# Mutating a minibinder against a cyanobacterial sigma factor

The target is a sigma-70 family RNA polymerase sigma factor from Cyanobacteriota, possibly a single domain of it. All structures and changes in binding described here come from computation, not experiment.

Target sequence: MDDLDQRLTALITQIRQHPPKSRQWRFAMNGLIREIQQLPKLARSSHPDYSQALSLTFEWISKNIFQFQPYSDSVAESLVKWVNGYLRWRIQDLYSPDKNAPLSLDAPIASDFGEITLLDKLPNFTLSGLDGLIENSQRKTTQRIGRKLERYIEQDPEGNLKNSYPSSSPECNCQFLSQRFVLKEPPDKFADIQRELSIPYTTVNSHWKRKCEPILQKVAKDLGYKQEQSL

Starting binder: SDEELEKLVIKKTDEYIKKYQIDPLNNVIDLADIISEMLEGVENEDDFLFKAFVYLYKKSKNKQLILMQARISLSEEQVKEMLELSK

The starting design is an 87-residue minibinder with five helices. On helix 2, Ile29 rests against target Ile33 and Arg34, and Asp33 forms a salt bridge with that arginine. On helix 3, Glu45 pairs with target Arg23 while Leu49 lies against target Arg26. Helix 4 sets Met68 against target Ser55, Arg71 against target Glu59, and Ile72 against target Ile33 and Phe58. Glu76, on helix 5, pairs with target Lys63. Mutations are always in the binder, and target residues are labelled as such.

Step 1. With glycine in place of Ser1, alanine in place of Ser73 and glutamate in place of Gln78, the variant scores below the starting design. Of the original residues, only Ser73 on helix 4 reaches the target, brushing its Lys21 and Arg26. The variant cannot be placed reliably, so contacts do not explain the loss, and the starting design stays.

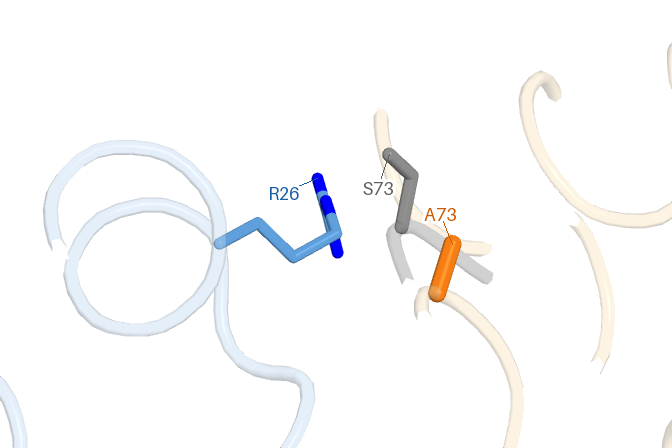
Alanine in place of Ser73 near target Arg26, with the old side chain gray, the new one orange and the target blue. Only one of the repeated predictions is pictured each time, with dashes for its possible hydrogen bonds; the text counts only contacts that most of the models share.

Step 2. Leucine in place of Gln69, tryptophan in place of Ser73 and phenylalanine in place of Leu74 are together expected to enhance affinity. Where serine only grazed target Arg26, Trp73 lies against it and makes a backbone hydrogen bond. Leu69 on helix 4 and Phe74 in the following loop remain marginal contacts. The broad indole ring is a plausible source of the gain, though it is not tested alone. The binder shifts and Arg71 loses a backbone hydrogen bond to target Lys21. All three mutations are carried forward.

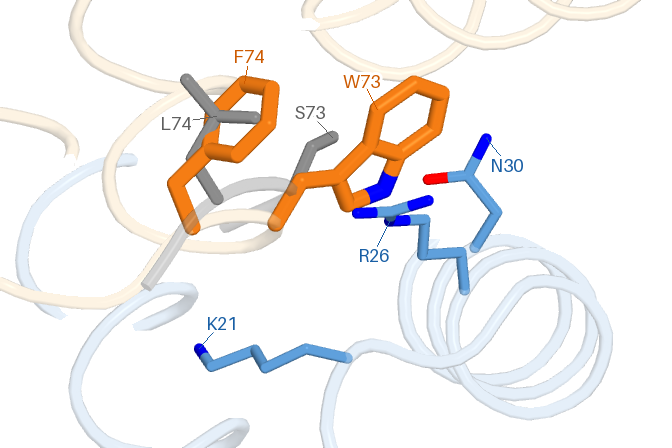
Tryptophan in place of Ser73 and phenylalanine in place of Leu74 near target Lys21, Arg26 and Asn30, with the old binder overlaid on the new pose.

Step 3. Given threonine in place of Ser36 and tyrosine in place of Leu69, predicted affinity falls. Position 36, on helix 2, gives up its contact with target Phe27 as the binder shifts, while Tyr69 gains a hydrogen bond to target Asn30. An added hydrogen bond need not pay, since polar groups must shed water to form it. Neither mutation is kept.

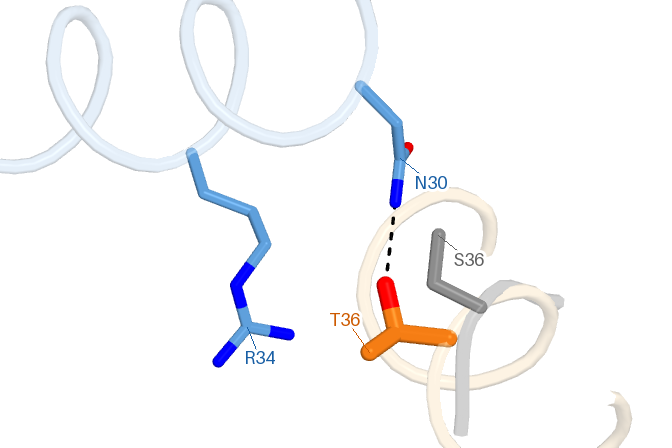
Threonine in place of Ser36 near target Asn30 and Arg34, with the old binder overlaid on the new pose.

Step 4. Alanine in place of Ile29 scores above the best design so far and is kept. It loses isoleucine's contacts with target Asn30 and Ile33, but stays against target Arg34 and adds a backbone hydrogen bond to it. The binder resettles, bringing Asn26 to target Ser51 and Ile72 to target Glu59. Isoleucine branches close to the backbone, a shape that may fit this part of helix 2 poorly.

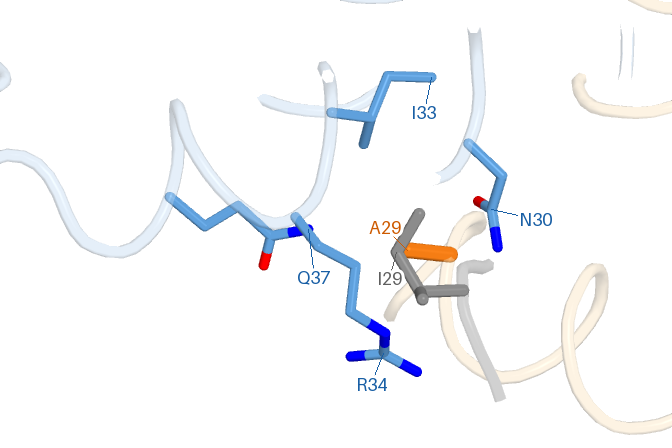
Alanine in place of Ile29, with target Asn30, Ile33, Arg34 and Gln37.

Step 5. Leucine in place of Ser36, with serine in place of Gln64, is predicted to stabilize the complex. Ser36 has no lasting partner at this point, whereas Leu36 meets target Phe27, a natural pairing of nonpolar side chains. Position 64, on helix 4, loses a faint contact with target Gln52. As the pose shifts, Ala29 gains a backbone hydrogen bond to target Asn30 and Asn26 leaves target Ser51. Leucine seems the likelier contributor, but the mutations are tested together and both are kept.

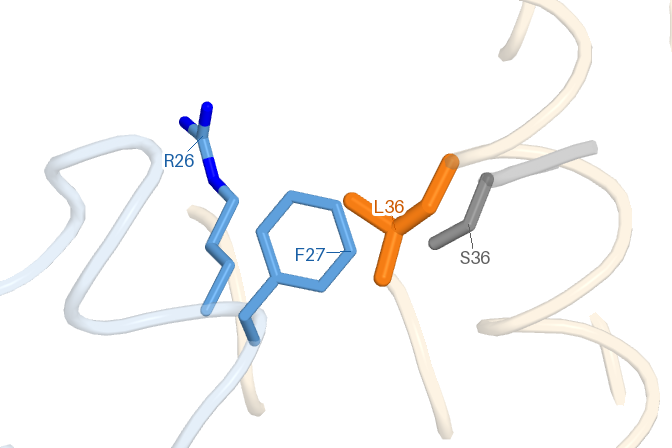
Leucine in place of Ser36, with target Arg26 and Phe27.

Step 6. With glycine in place of Ala29 and tyrosine in place of Phe74, predicted affinity falls sharply, and the pair is dropped. Gly29 loses the backbone hydrogen bonds to target Asn30 and Arg34 and only skims that surface, while position 74 stays peripheral. Glycine is the probable cause, since it offers no side chain and tends to loosen helices.

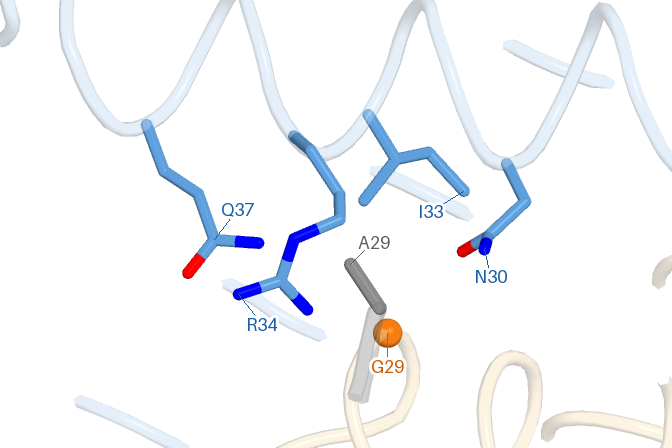
Glycine in place of Ala29, with target Asn30, Ile33, Arg34 and Gln37.

Step 7. Serine in place of Glu45 and asparagine in place of Asp46 leave the variant far inferior by the score. These helix 3 acids form salt bridges with target Arg23 and Arg26, respectively, which neutral replacements cannot do. No dependable binding arrangement emerges for the variant, suggesting that one or both charges help position the binder. The acids stay.

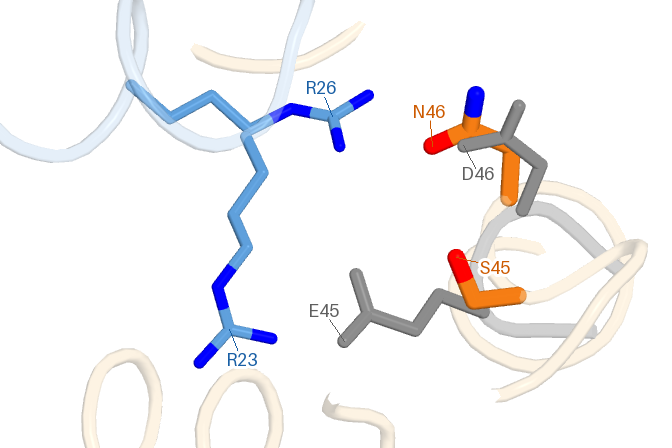
Serine in place of Glu45 and asparagine in place of Asp46 near target Arg23 and Arg26, with the variant overlaid on the earlier pose.

Step 8. Alanine in place of Asp33 and asparagine in place of Leu39, both on helix 2, are expected to reduce affinity. Ala33 keeps neither the salt bridge to target Arg34 nor the hydrogen bond to target Asn30. Position 39 loses only a glancing contact with target Arg23, so the missing aspartate probably matters more. Both mutations are discarded.

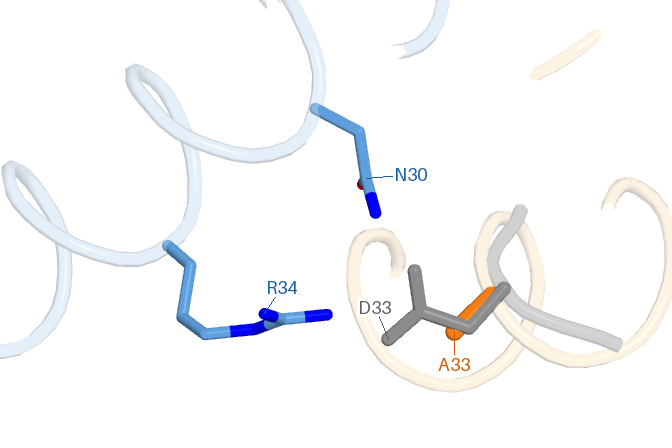
Alanine in place of Asp33, with target Asn30 and Arg34.

Step 9. Glutamate in place of Ile72 is predicted to destabilize the complex greatly. The backbone hydrogen bond to target Lys21 survives, but the contact with target Phe58 goes. A charged group is probably costly beside that aromatic ring, and nearby target Glu59 may repel it. Isoleucine stays.

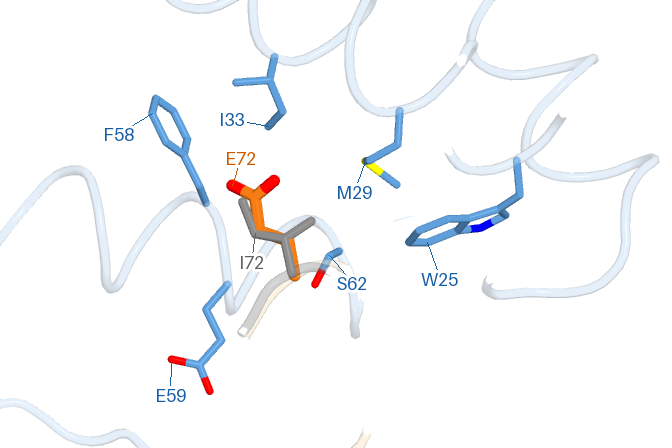
Glutamate in place of Ile72, with target Trp25, Met29, Ile33, Phe58, Glu59 and Ser62.

Step 10. A variant with threonine in place of Asp33 and leucine in place of Glu45 scores far below the best design so far. Thr33 hydrogen-bonds to target Arg34 and Leu45 still lies against target Arg23, but both salt bridges are gone. The binder also shifts, losing contacts with target Asn30, Gln37 and Phe58. Touching these arginines seems a poor substitute for balancing their charge, and neither mutation is kept.

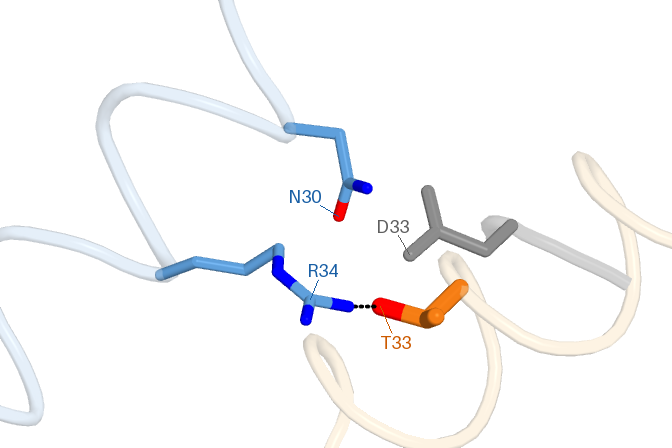
Threonine in place of Asp33, with target Asn30 and Arg34.

Step 11. With leucine in place of Ala29, predicted affinity rises, and the mutation is carried forward. Leu29 covers target Asn30, Ile33 and Arg34, as isoleucine did, yet retains the backbone hydrogen bond to that arginine. Leucine and alanine both favor helices more than isoleucine or glycine, so leucine may combine good helical geometry with greater reach. The binder adopts a different pose, so the cause may not be purely local.

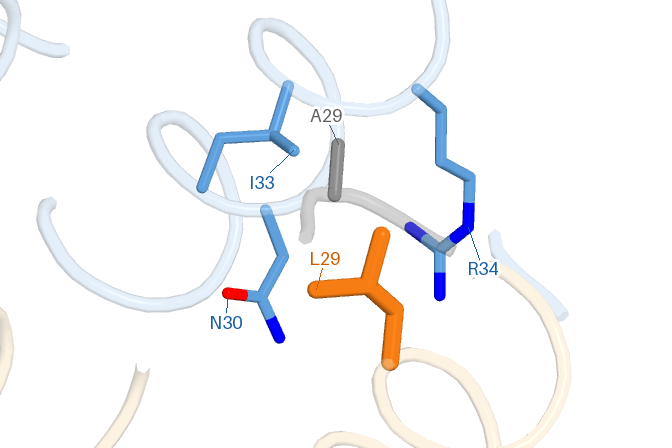
Leucine in place of Ala29 near target Asn30, Ile33 and Arg34, with the old binder overlaid on the new pose.

Step 12. Arginine in place of Leu49 is expected to reduce affinity severely. Leucine lies along target Arg26, whereas the new side chain brings positive charge close to target Arg23 and Arg26, and the binder sits differently. Repulsion is the likely explanation, and leucine stays.

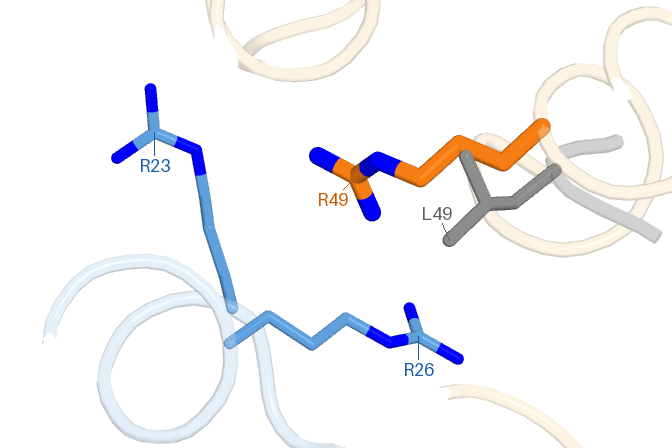
Arginine in place of Leu49 near target Arg23 and Arg26, with the old binder overlaid on the new pose.

Step 13. Glutamate in place of Lys80 leaves predicted affinity about level. Although the modelled pose differs, neither side chain engages the target from this helix 5 position, which may be why a charge reversal is tolerated. It is not adopted.

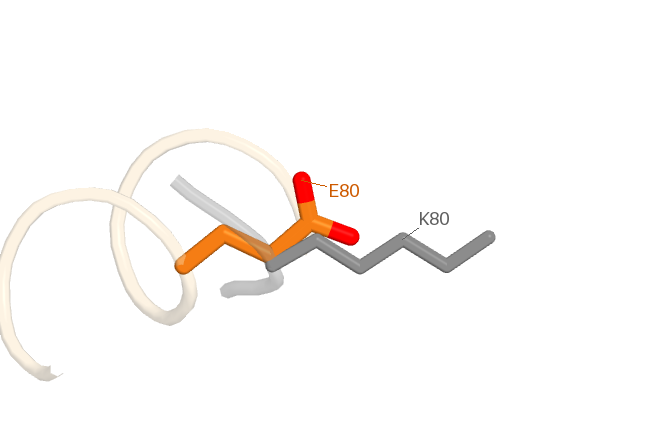
Glutamate in place of Lys80, with no target residue near enough to draw.

Step 14. Isoleucine in place of Phe50, lysine in place of Arg71 and glutamate in place of Lys80 score on a par with the best design so far. Positions 50, on helix 3, and 80 have no lasting target contact before or after. Lys71 still lies against target Glu59 but loses the salt bridge, hinting that this pairing contributes little. None of the three is kept.

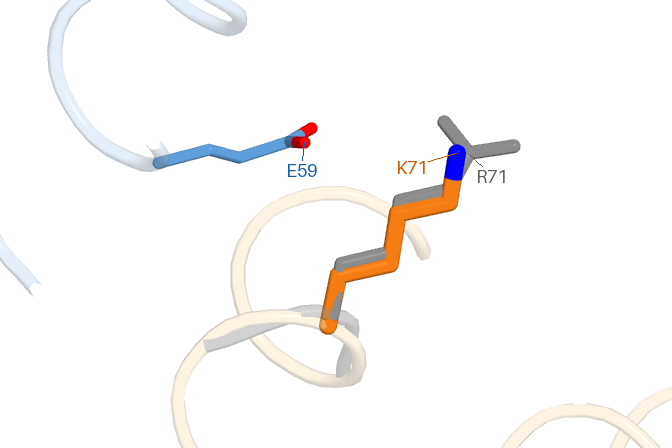
Lysine in place of Arg71, with target Glu59.

Step 15. With glutamine in place of Leu31 and serine in place of Glu76, predicted affinity is essentially unchanged. In a different pose, Gln31 on helix 2 reaches target Ile134, where leucine had no partner, but this brings no evident benefit. Glu76 has already lost its starting salt bridge, and serine adds no contact. The design stays as it is.

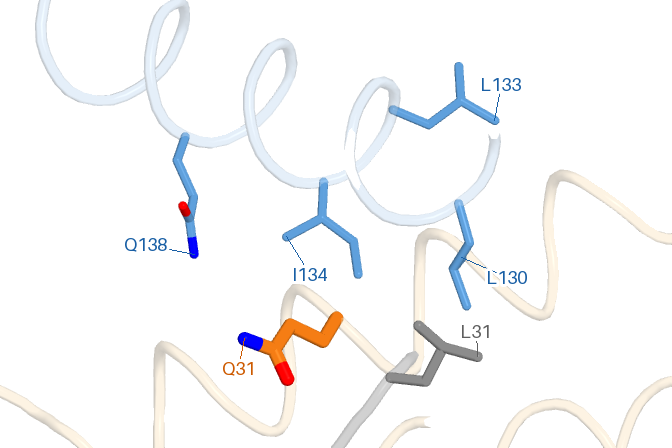
Glutamine in place of Leu31, with target Leu130, Leu133, Ile134 and Gln138.

Step 16. Asparagine in place of Ile72 is far inferior by the score and is discarded. Isoleucine now nestles among target Trp25, Phe58, Glu59 and Ser62. Asparagine stays against the tryptophan and hydrogen-bonds to the serine but loses the other two, and neighboring Trp73 lets go of target Asn30. Together with step 9, this suggests that the site needs a hydrophobic side chain.

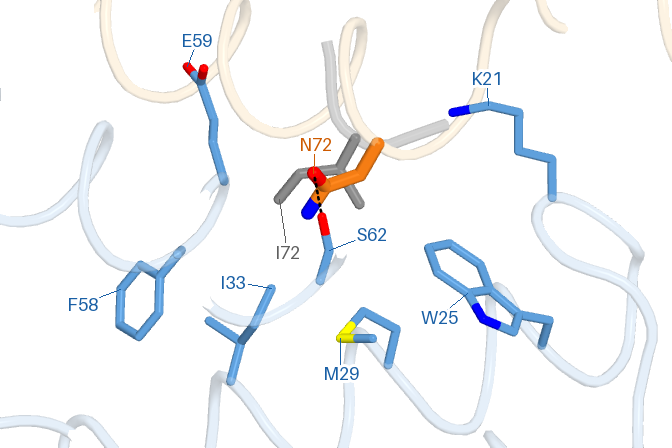
Asparagine in place of Ile72, with target Lys21, Trp25, Met29, Ile33, Phe58, Glu59 and Ser62.

Step 17. Asparagine in place of Asp14, serine in place of Asp33 and phenylalanine in place of Glu45 are predicted to destabilize the complex. Position 14, on helix 1, stays out of contact. Ser33 keeps the hydrogen bond to target Asn30 but loses target Phe27 and Arg34, and Phe45 lies against target Arg23 without pairing its charge. The lost salt bridges again seem responsible, and the mutations are dropped.

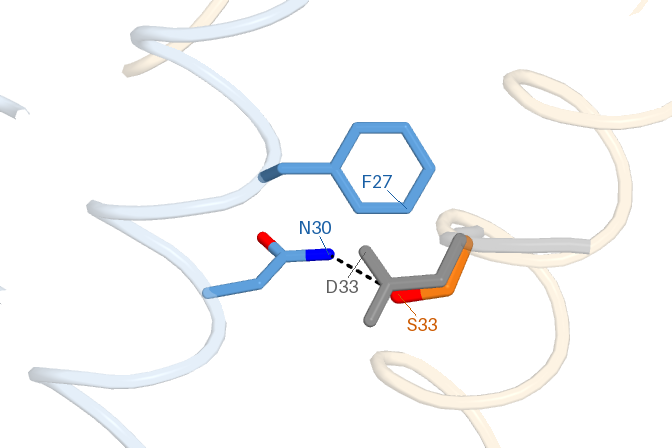
Serine in place of Asp33 near target Phe27 and Asn30, with the old binder overlaid on the new pose.

The best design overall comes from step 11. It scores far above the start and has a confidently predicted interface. Its new residues are Leu29, Leu36, Ser64, Leu69, Trp73 and Phe74.

Final binder: SDEELEKLVIKKTDEYIKKYQIDPLNNVLDLADIILEMLEGVENEDDFLFKAFVYLYKKSKNKSLILMLARIWFSEEQVKEMLELSK

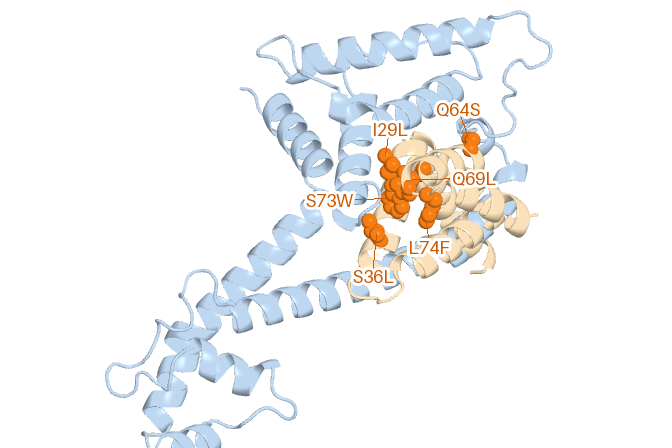
The final complex, with the target pale blue, the binder pale orange and side chains that differ from the start as orange spheres.

Against this target, the predictions favor nonpolar contacts flanked by acids. The clearest evidence, from single mutations, supports hydrophobic isoleucine at binder position 72, leucine at 29 ahead of alanine and isoleucine, and leucine over arginine at 49. Trp73 against target Arg26 and Leu36 against target Phe27 also appear useful, though each arrives with other mutations.

The predictions likewise favor keeping Asp33, Glu45 and Asp46 opposite target Arg34, Arg23 and Arg26, respectively, although none is tested alone. Positions 31, 50, 71, 76 and 80 tolerate the replacements tried. The changes to avoid are a polar or charged residue at 72, probably glycine at 29, and removing negative charge or adding positive charge where the binder faces the target's arginines.